A lone tryptophan sits on a helix at this binding site, surrounded by a surface rich in lysine and arginine. The target is a phage integrase N-terminal SAM-like domain-containing protein from Xenorhabdus, and the binder is an 89-residue minibinder. All structures and binding outcomes here are computed, and none is measured.

Target sequence: MSRGKNNMLHTAEAHSWEALLEEYFFSHILRPDTEWSYRKVTRGFIRFMGEAASPAQITHRDVLRWRRHLLVEKKQSSHTWNNKVAHLRAIFNFGMAQKLLPHTDNPFNHAVVKKEKKKKKILSQ

Starting binder: METIEEAFEKFNSLLESAEDAEEADRAYEILRRAIDERFGNLSDEDKFALLRLQVDYDDPDFDIEKELKSVGLSEEEKEEFLREAGFIE

Structure prediction before any mutation:
């Protein structure tokens, strides 16, 4: 048994990403494809923020910093960014509605961008 | 029959507007159904791999050709998938 993990089981609030995601997936019966995608997107955001950042501490400014990182530095498409926003917006809407998160406004609101017309890169043959 | 690329466009539209888990799940169902219709005898794990390729296509560290090698498709089926999903002409 890990001593650090026992402390996480004593709180009702989602002070950790694991607790938030466990509650989200417990509360919804999702296809494996959907659950996999939520976990992947969330891991990507945690990696960007650093593991010490809790979901309760996330601000809209943090989301905008992530947007710049993905669109400008990583060159991901606007479609991919908008989809990532939608995943985390849904998780945070759930967390706020369940009082697992302290936010009064979802930090992922108003983060989408105008879509580009190009959908996928064409691979060289 | 709906192409994988057409299903992907519906998937993106629905996912971008999704407000909750159920709406997101419907978007993923659309994409998975298109894969099921075209590659019905493929294992669930390999169908899932094809779905993941669609989701990660524009990650600069993601090598679509390398990832597709692990899927249990013939070379002809791999080419058909790539063409129908919009990765090649």
């Amino acid at each position: 048994m890990s001593r650090g993990k026992n402390n996480m089981l004593h709180t009702a609030e989602a002070h950790s990403w694991e607790a938030l995601l466990e509650e989200y997936f417990f509360s919804h019966i999702l296809r494996p494809d959907t659950e996999w995608s939520y976990r992947k997107v969330t891991r990507g955001f945690i990696r960007f923020m650093g593991e010490a950042a809790s979901p309760a501490q996330i601000t809209h400014r943090d989301v905008l910093r992530w947007r710049r990182h993905l669109l400008v530095e990583k060159k991901q498409s606007s479609h991919t960014w908008n989809n990532k926003v939608a995943h985390l917006r849904a998780i945070f809407n759930f967390g706020m509605a369940q009082k697992l998160l302290p936010h009064t406004d979802n930090p992922f609101n108003h983060a989408v961008v105008k879509k580009e017309k190009k959908k996928k890169k064409i691979l060289s043959q | 029959m709906e192409t994988i690329e057409e299903a992907f466009e519906k998937f993106n539209s629905l996912l971008e507007s999704a407000e909750d888990a159920e709406e997101a799940d419907r978007a993923y169902e659309i994409l998975r159904r298109a894969i099921d219709e075209r590659f019905g005898n493929l294992s669930d794990e390999d169908k899932f791999a094809l779905l993941r390729l669609q989701v990660d296509y524009d990650d600069p560290d993601f090598d679509i050709e390398k990832e597709l090698k692990s899927v249990g498709l013939s070379e002809e089926e791999k080419e058909e998938f790539l063409r129908e999903a919009g990765f090649i002409e």

Each step tries one substitution on the baseline, the best design so far.

Is the leucine 15 to tryptophan variant a stronger binder than the baseline? No, it is predicted to be weaker. In the binder's first helix, Leu15 rests against target Asn83 and His87. Tryptophan adds hydrogen bonds to both and reaches target Tyr38, but binder Asn12 loses its bond to Asn83, and binder Tyr28 leaves His87. The larger ring probably crowds its neighbours.

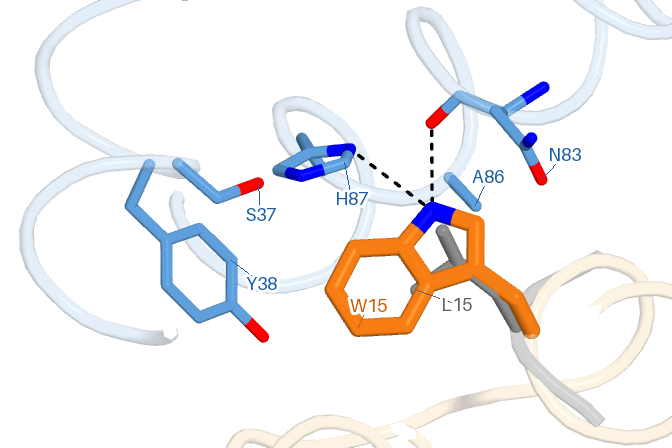
Leucine 15 to tryptophan, with the old side chain in gray, the new in orange, and target residues including Tyr38, Asn83 and His87 in blue. Each close-up shows one of several predicted models, with close polar atoms joined by dashes; the text counts only contacts that most of the models share.

Is aspartate 56 to proline worth making? Probably not; binding is predicted to fall sharply. Binder Asp56, in the loop after the third helix, forms a salt bridge with target Lys40, whereas proline only grazes target Lys84. Other aspartates in the loop pair with these lysines, but binder Asp58 loses its hydrogen bonds to target Ser77, suggesting that proline distorts the loop.

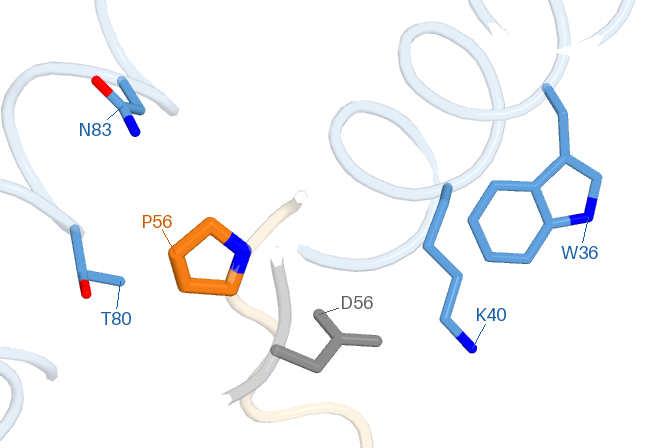
Aspartate 56 to proline, beside target Trp36, Lys40, Thr80 and Asn83.

Does the aspartate 59 to asparagine variant hold on to the target more tightly? Seemingly yes; its predicted grip improves. Either side chain in this loop position only brushes target Gln76. Nearby, binder Asp56 gains a salt bridge with target Lys84, so removing a charge may let this acidic loop settle differently. The substitution joins the baseline.

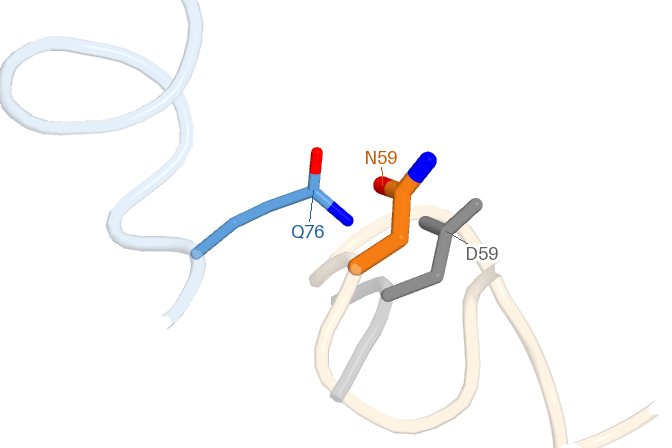
Aspartate 59 to asparagine, near target Gln76.

Is complex formation favoured or disfavoured by proline 60 to glutamate? Strongly disfavoured, in the prediction. Binder Pro60 lies against target Lys74. Glutamate might seem a natural partner for lysine, yet it hardly meets target Lys74 or Gln76, and binder Asp56 loses its bridge to target Lys84. Proline's rigidity may help shape the loop.

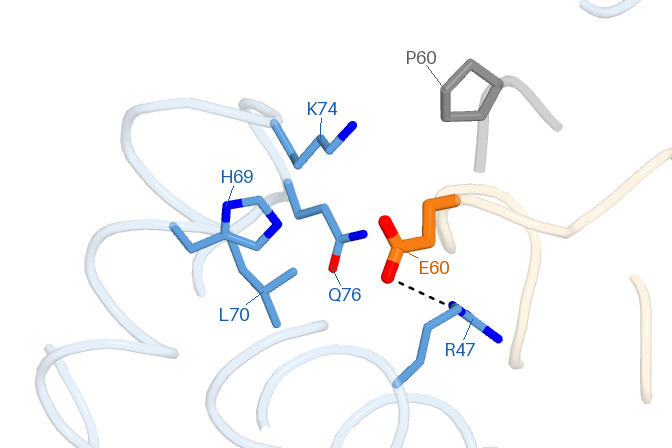
Proline 60 to glutamate, with the old binder laid onto the new pose, near target Lys74 and Gln76.

Does isoleucine 88 to phenylalanine make a stronger binder than the baseline? No, the computed binding is weaker. In the binder's tail, Ile88 skims target Lys120 and Lys121. Phenylalanine settles against target Leu123, while binder Pro60 loses contact with target Lys74. The gain at the tail may come at the loop's expense.

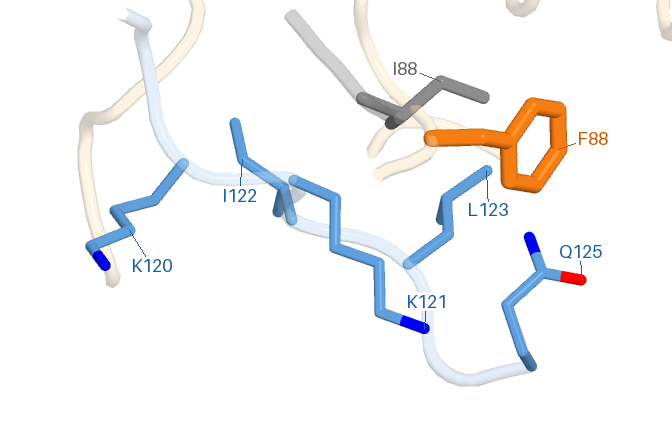
Isoleucine 88 to phenylalanine, beside target Lys120, Lys121 and Leu123.

Would aspartate 58 to tryptophan be worthwhile? Probably not; a large drop in binding is predicted. From the binder's acidic loop, Asp58 hydrogen-bonds to target Thr80 and to both the side chain and backbone of target Ser77. Tryptophan merely leans on Ser77. A small carboxylate can accept bonds from hydroxyls and backbone amides as an indole cannot, which likely explains the loss.

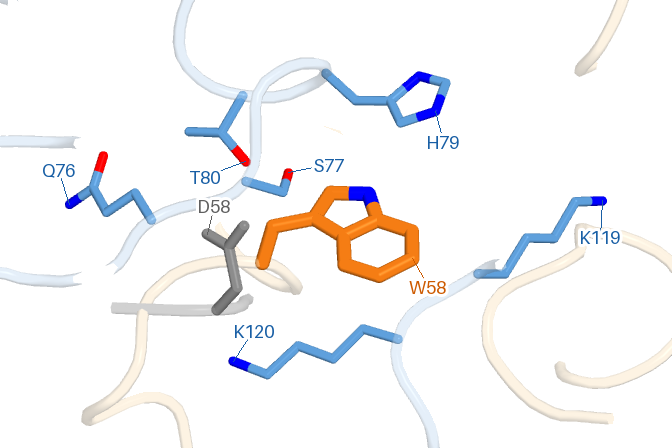
Aspartate 58 to tryptophan, with target Gln76, Ser77 and Thr80.

Does the tyrosine 57 to asparagine variant grip the target more tightly? Seemingly not; its modelled hold loosens greatly. In this baseline, binder Tyr57 hydrogen-bonds to target Ser77, while the shorter asparagine only grazes target Lys120 and Lys121. Binder Pro60 and Asp61 also let go of target Lys74, so the disturbance appears to spread along the loop.

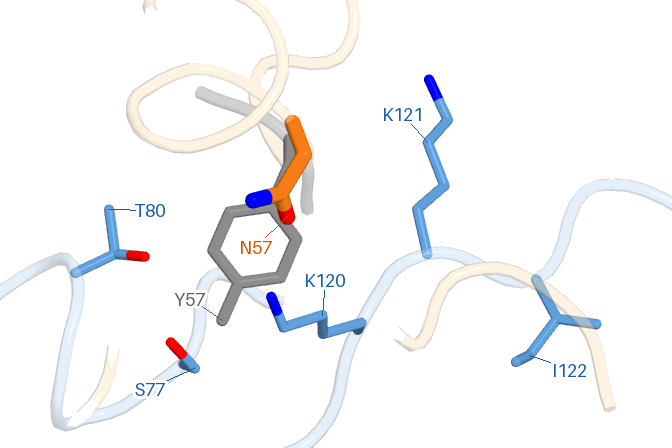
Tyrosine 57 to asparagine, among target Ser77, Lys120 and Lys121.

Does alanine 18 to glutamate favour or disfavour the complex? It is predicted to disfavour it heavily. Between the binder's first two helices, Ala18 hydrogen-bonds through its backbone to target Arg89. Glutamate finds no lasting partner, and the backbone of binder Glu19 loses its bond to target Asn93. A small residue may be what lets this turn approach the target.

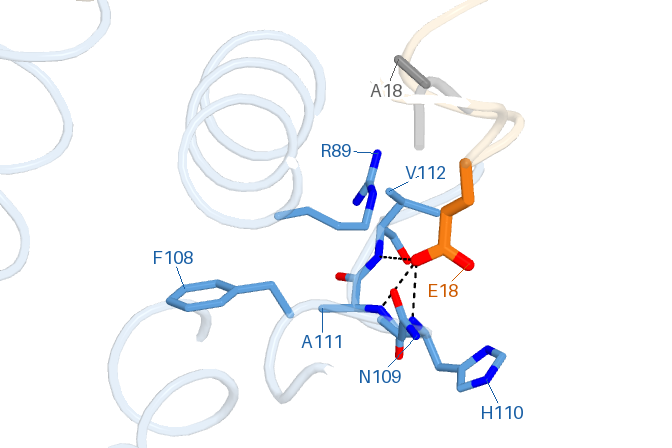
Alanine 18 to glutamate, with the old binder laid onto the new pose, near target Arg89, Asn109 and His110.

Is the glutamate 19 to lysine variant a stronger binder than the baseline? No, it is expected to be weaker. In the same turn, the backbone bond from binder Glu19 to target Asn93 gives way to a faint touch. Reversing the charge may be unhelpful against so basic a target, though no specific repulsion appears.

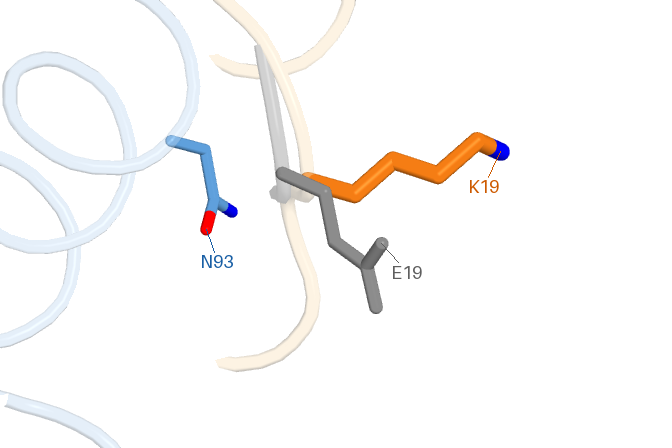
Glutamate 19 to lysine, beside target Asn93.

Is there anything to gain from aspartate 25 to tyrosine? Probably not; predicted binding falls steeply. In the binder's second helix, Asp25 nestles against target Leu30, Arg31 and Thr34, hydrogen-bonding to the Arg31 backbone and to Thr34. The variant cannot be placed reliably on the target, so its contacts are unknown. A bulky ring plausibly does not fit this close polar niche.

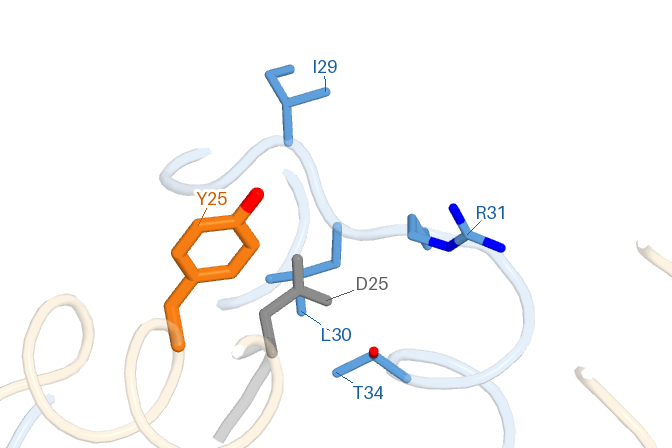
Aspartate 25 to tyrosine, with target Leu30, Arg31 and Thr34.

Does the tyrosine 28 to aspartate variant hold the target more tightly? Seemingly not; its predicted grip stays similar. Also in the second helix, binder Tyr28 lies against target Thr34 and hydrogen-bonds to target Ser37 and His87. Aspartate trades these for a salt bridge with target Arg31, while sitting near the like charge of target Asp33. Gains and losses may cancel, and the baseline keeps tyrosine.

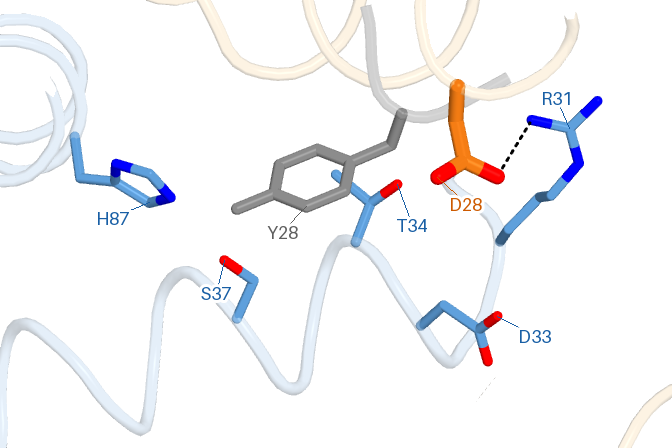
Tyrosine 28 to aspartate, among target Arg31, Asp33, Ser37 and His87.

Is complex formation favoured or disfavoured by tyrosine 28 to glutamine? Favoured, according to the prediction. Glutamine gives up the ring's contacts and only brushes target Arg31, Asp33 and Thr34. Earlier in the helix, binder Ala21 gains target Tyr38, and binder Glu22 meets target His28 and bonds to the backbone of target Ile29, although the preceding turn loses its bonds to target Arg89 and Asn93. A smaller residue may let the helix reseat, with glutamine avoiding the repulsion that aspartate meets. Gln28 joins Asn59 in the baseline.

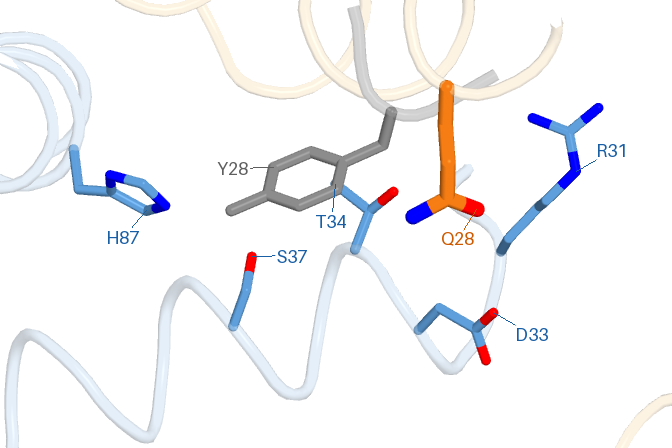
Tyrosine 28 to glutamine, among target Arg31, Asp33, Thr34 and His87.

On this new baseline, does tyrosine 57 to asparagine give a stronger binder? No, it is predicted to be far weaker. Binder Tyr57 now rests against target Lys118 and hydrogen-bonds to the backbone of target Lys119. With asparagine, no dependable arrangement of the complex emerges. Tyrosine has different partners in the two baselines, but its reach and bulk seem useful in both.

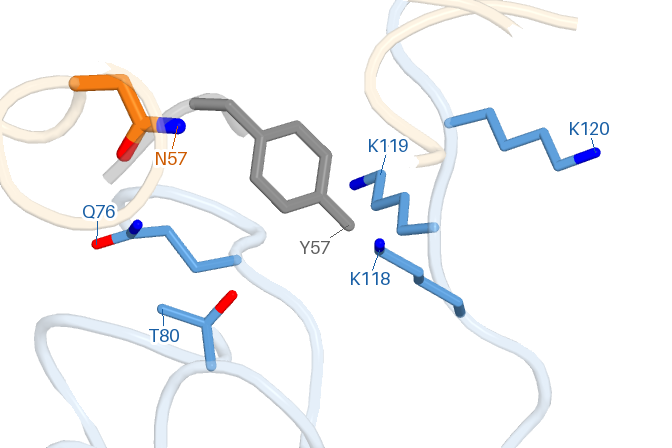
Tyrosine 57 to asparagine, with the variant laid onto the earlier design's pose, near target Lys118, Lys119 and Lys120.

Is valine 55 to threonine worth adopting? Probably not; binding is predicted to fall a long way. In the binder's third helix, Val55 sits against target Ser37. Threonine is similar in size but only skims that residue and its surroundings. Binder Asp56 gains a bridge to target Lys40, yet it and binder Asp58 lose hydrogen bonds to target Gln76. Exchanging a methyl for a hydroxyl may unsettle the entrance to the loop.

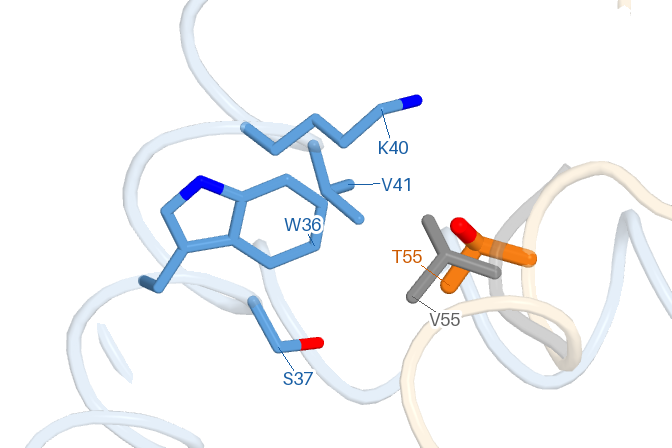
Valine 55 to threonine, beside target Trp36, Ser37, Lys40 and Val41.

Does the phenylalanine 8 to methionine variant cling more tightly? Seemingly not; its computed grip loosens. Neither side chain keeps a steady contact with the target from this position in the first helix, and the small shifts elsewhere do not clearly explain the result. The ring may support the binder's own fold.

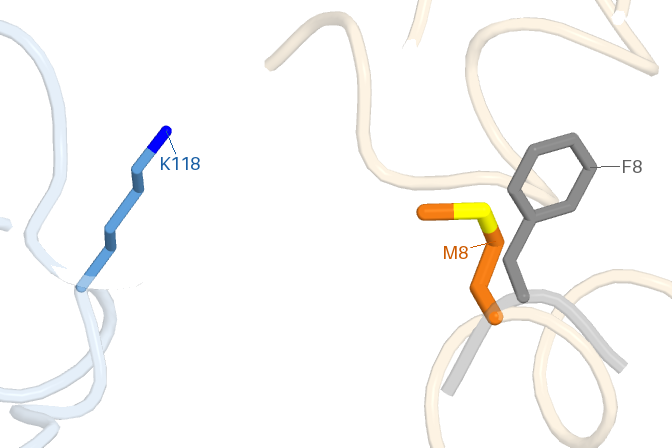
Phenylalanine 8 to methionine, with target Lys118.

Does glutamate 29 to aspartate favour or disfavour the complex? Neither; predicted formation is about the same. From the second helix, both acids form a salt bridge with target Arg31, although the shorter one no longer lies along it. Charge appears to matter more than length here. The baseline keeps glutamate.

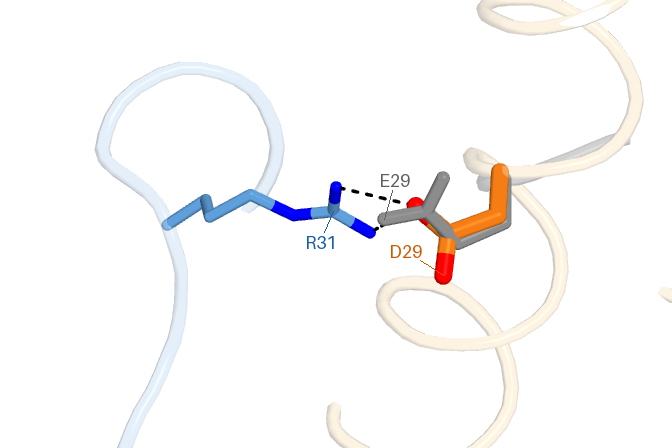
Glutamate 29 to aspartate, beside target Arg31.

Is the arginine 32 to methionine variant a stronger binder than the baseline? No, it is modelled as weaker. Binder Arg32, in the second helix, forms a salt bridge with target Asp33 despite lying close to the positive target Arg31. Methionine holds neither, and binder Asp25 loses its bridge to Arg31. The attraction to Asp33 apparently outweighs the nearby repulsion.

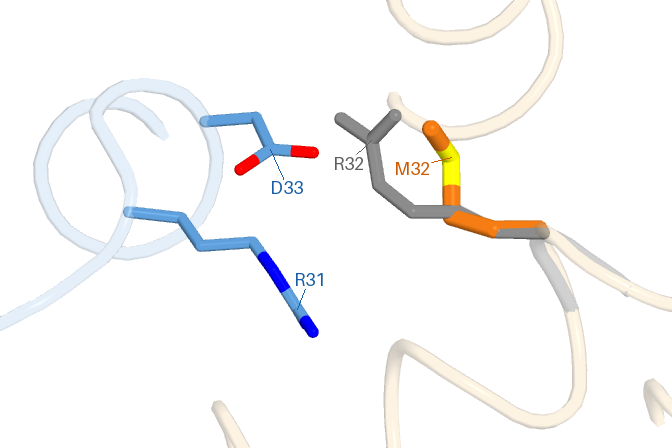
Arginine 32 to methionine, with target Arg31 and Asp33.

Would proline 60 to leucine pay off? Probably not; a large loss of binding is predicted. Leucine keeps the loop's contact with target Lys74, but binder Asp56 loses its bond to target Gln76, and binder Glu22 parts from target Ile29 and Leu30. Since glutamate also fares poorly here, proline's constraint on the backbone is the likelier asset.

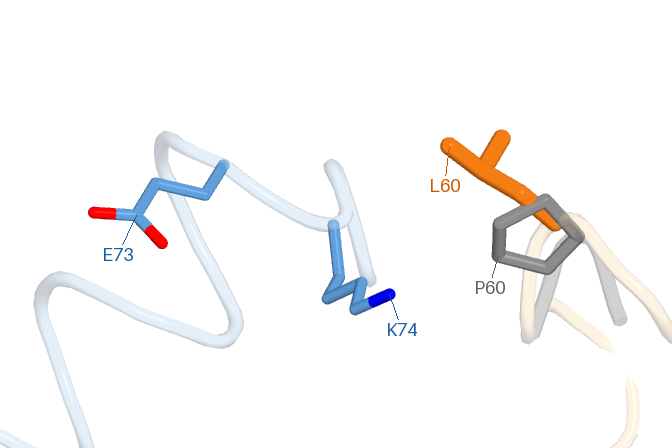
Proline 60 to leucine, beside target Glu73 and Lys74.

The best design overall carries aspartate 59 to asparagine and tyrosine 28 to glutamine. It is predicted to bind far better than the starting design, and its interface is modelled with confidence.

Final binder: METIEEAFEKFNSLLESAEDAEEADRAQEILRRAIDERFGNLSDEDKFALLRLQVDYDNPDFDIEKELKSVGLSEEEKEEFLREAGFIE

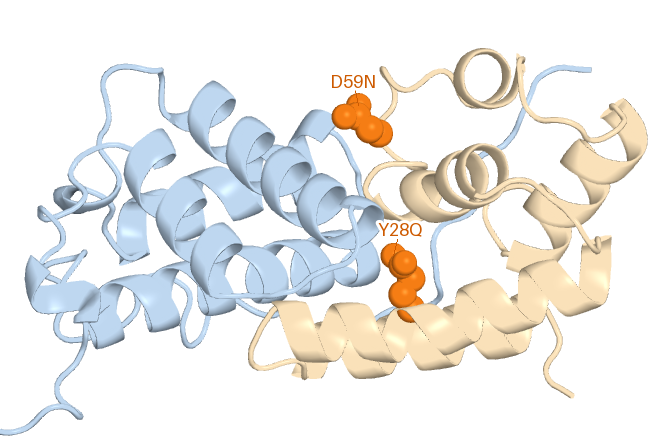
The whole final complex, with the target in pale blue, the binder in pale orange, and the changed binder side chains, Gln28 and Asn59, as orange spheres.

The predictions favour a binder whose second helix matches the charges around target Arg31 and Asp33: a compact aspartate at binder position 25, either acid at 29 and arginine at 32. At 28, neutral glutamine does better than tyrosine or aspartate. On the flanking helices, leucine at 15 and valine at 55 are preferred to the bulkier or more polar replacements tried. Binder Phe48 and Arg52 cover target Trp36, though no step tests them.

Against target Lys74, Gln76, Ser77, Thr80 and Lys84, the predictions favour an acidic loop that keeps its shape, with binder Asp56 for a salt bridge, Asp58 for hydrogen bonds, a neutral Asn59 and a rigid Pro60, while Tyr57 reaches across to target Lys118. They also favour keeping binder Phe8, Ala18, Glu19 and Ile88. What they discourage is a large ring in place of a closely bonded aspartate, adding or removing proline in the loop, and trusting a new contact without checking what the rest of the interface gives up for it.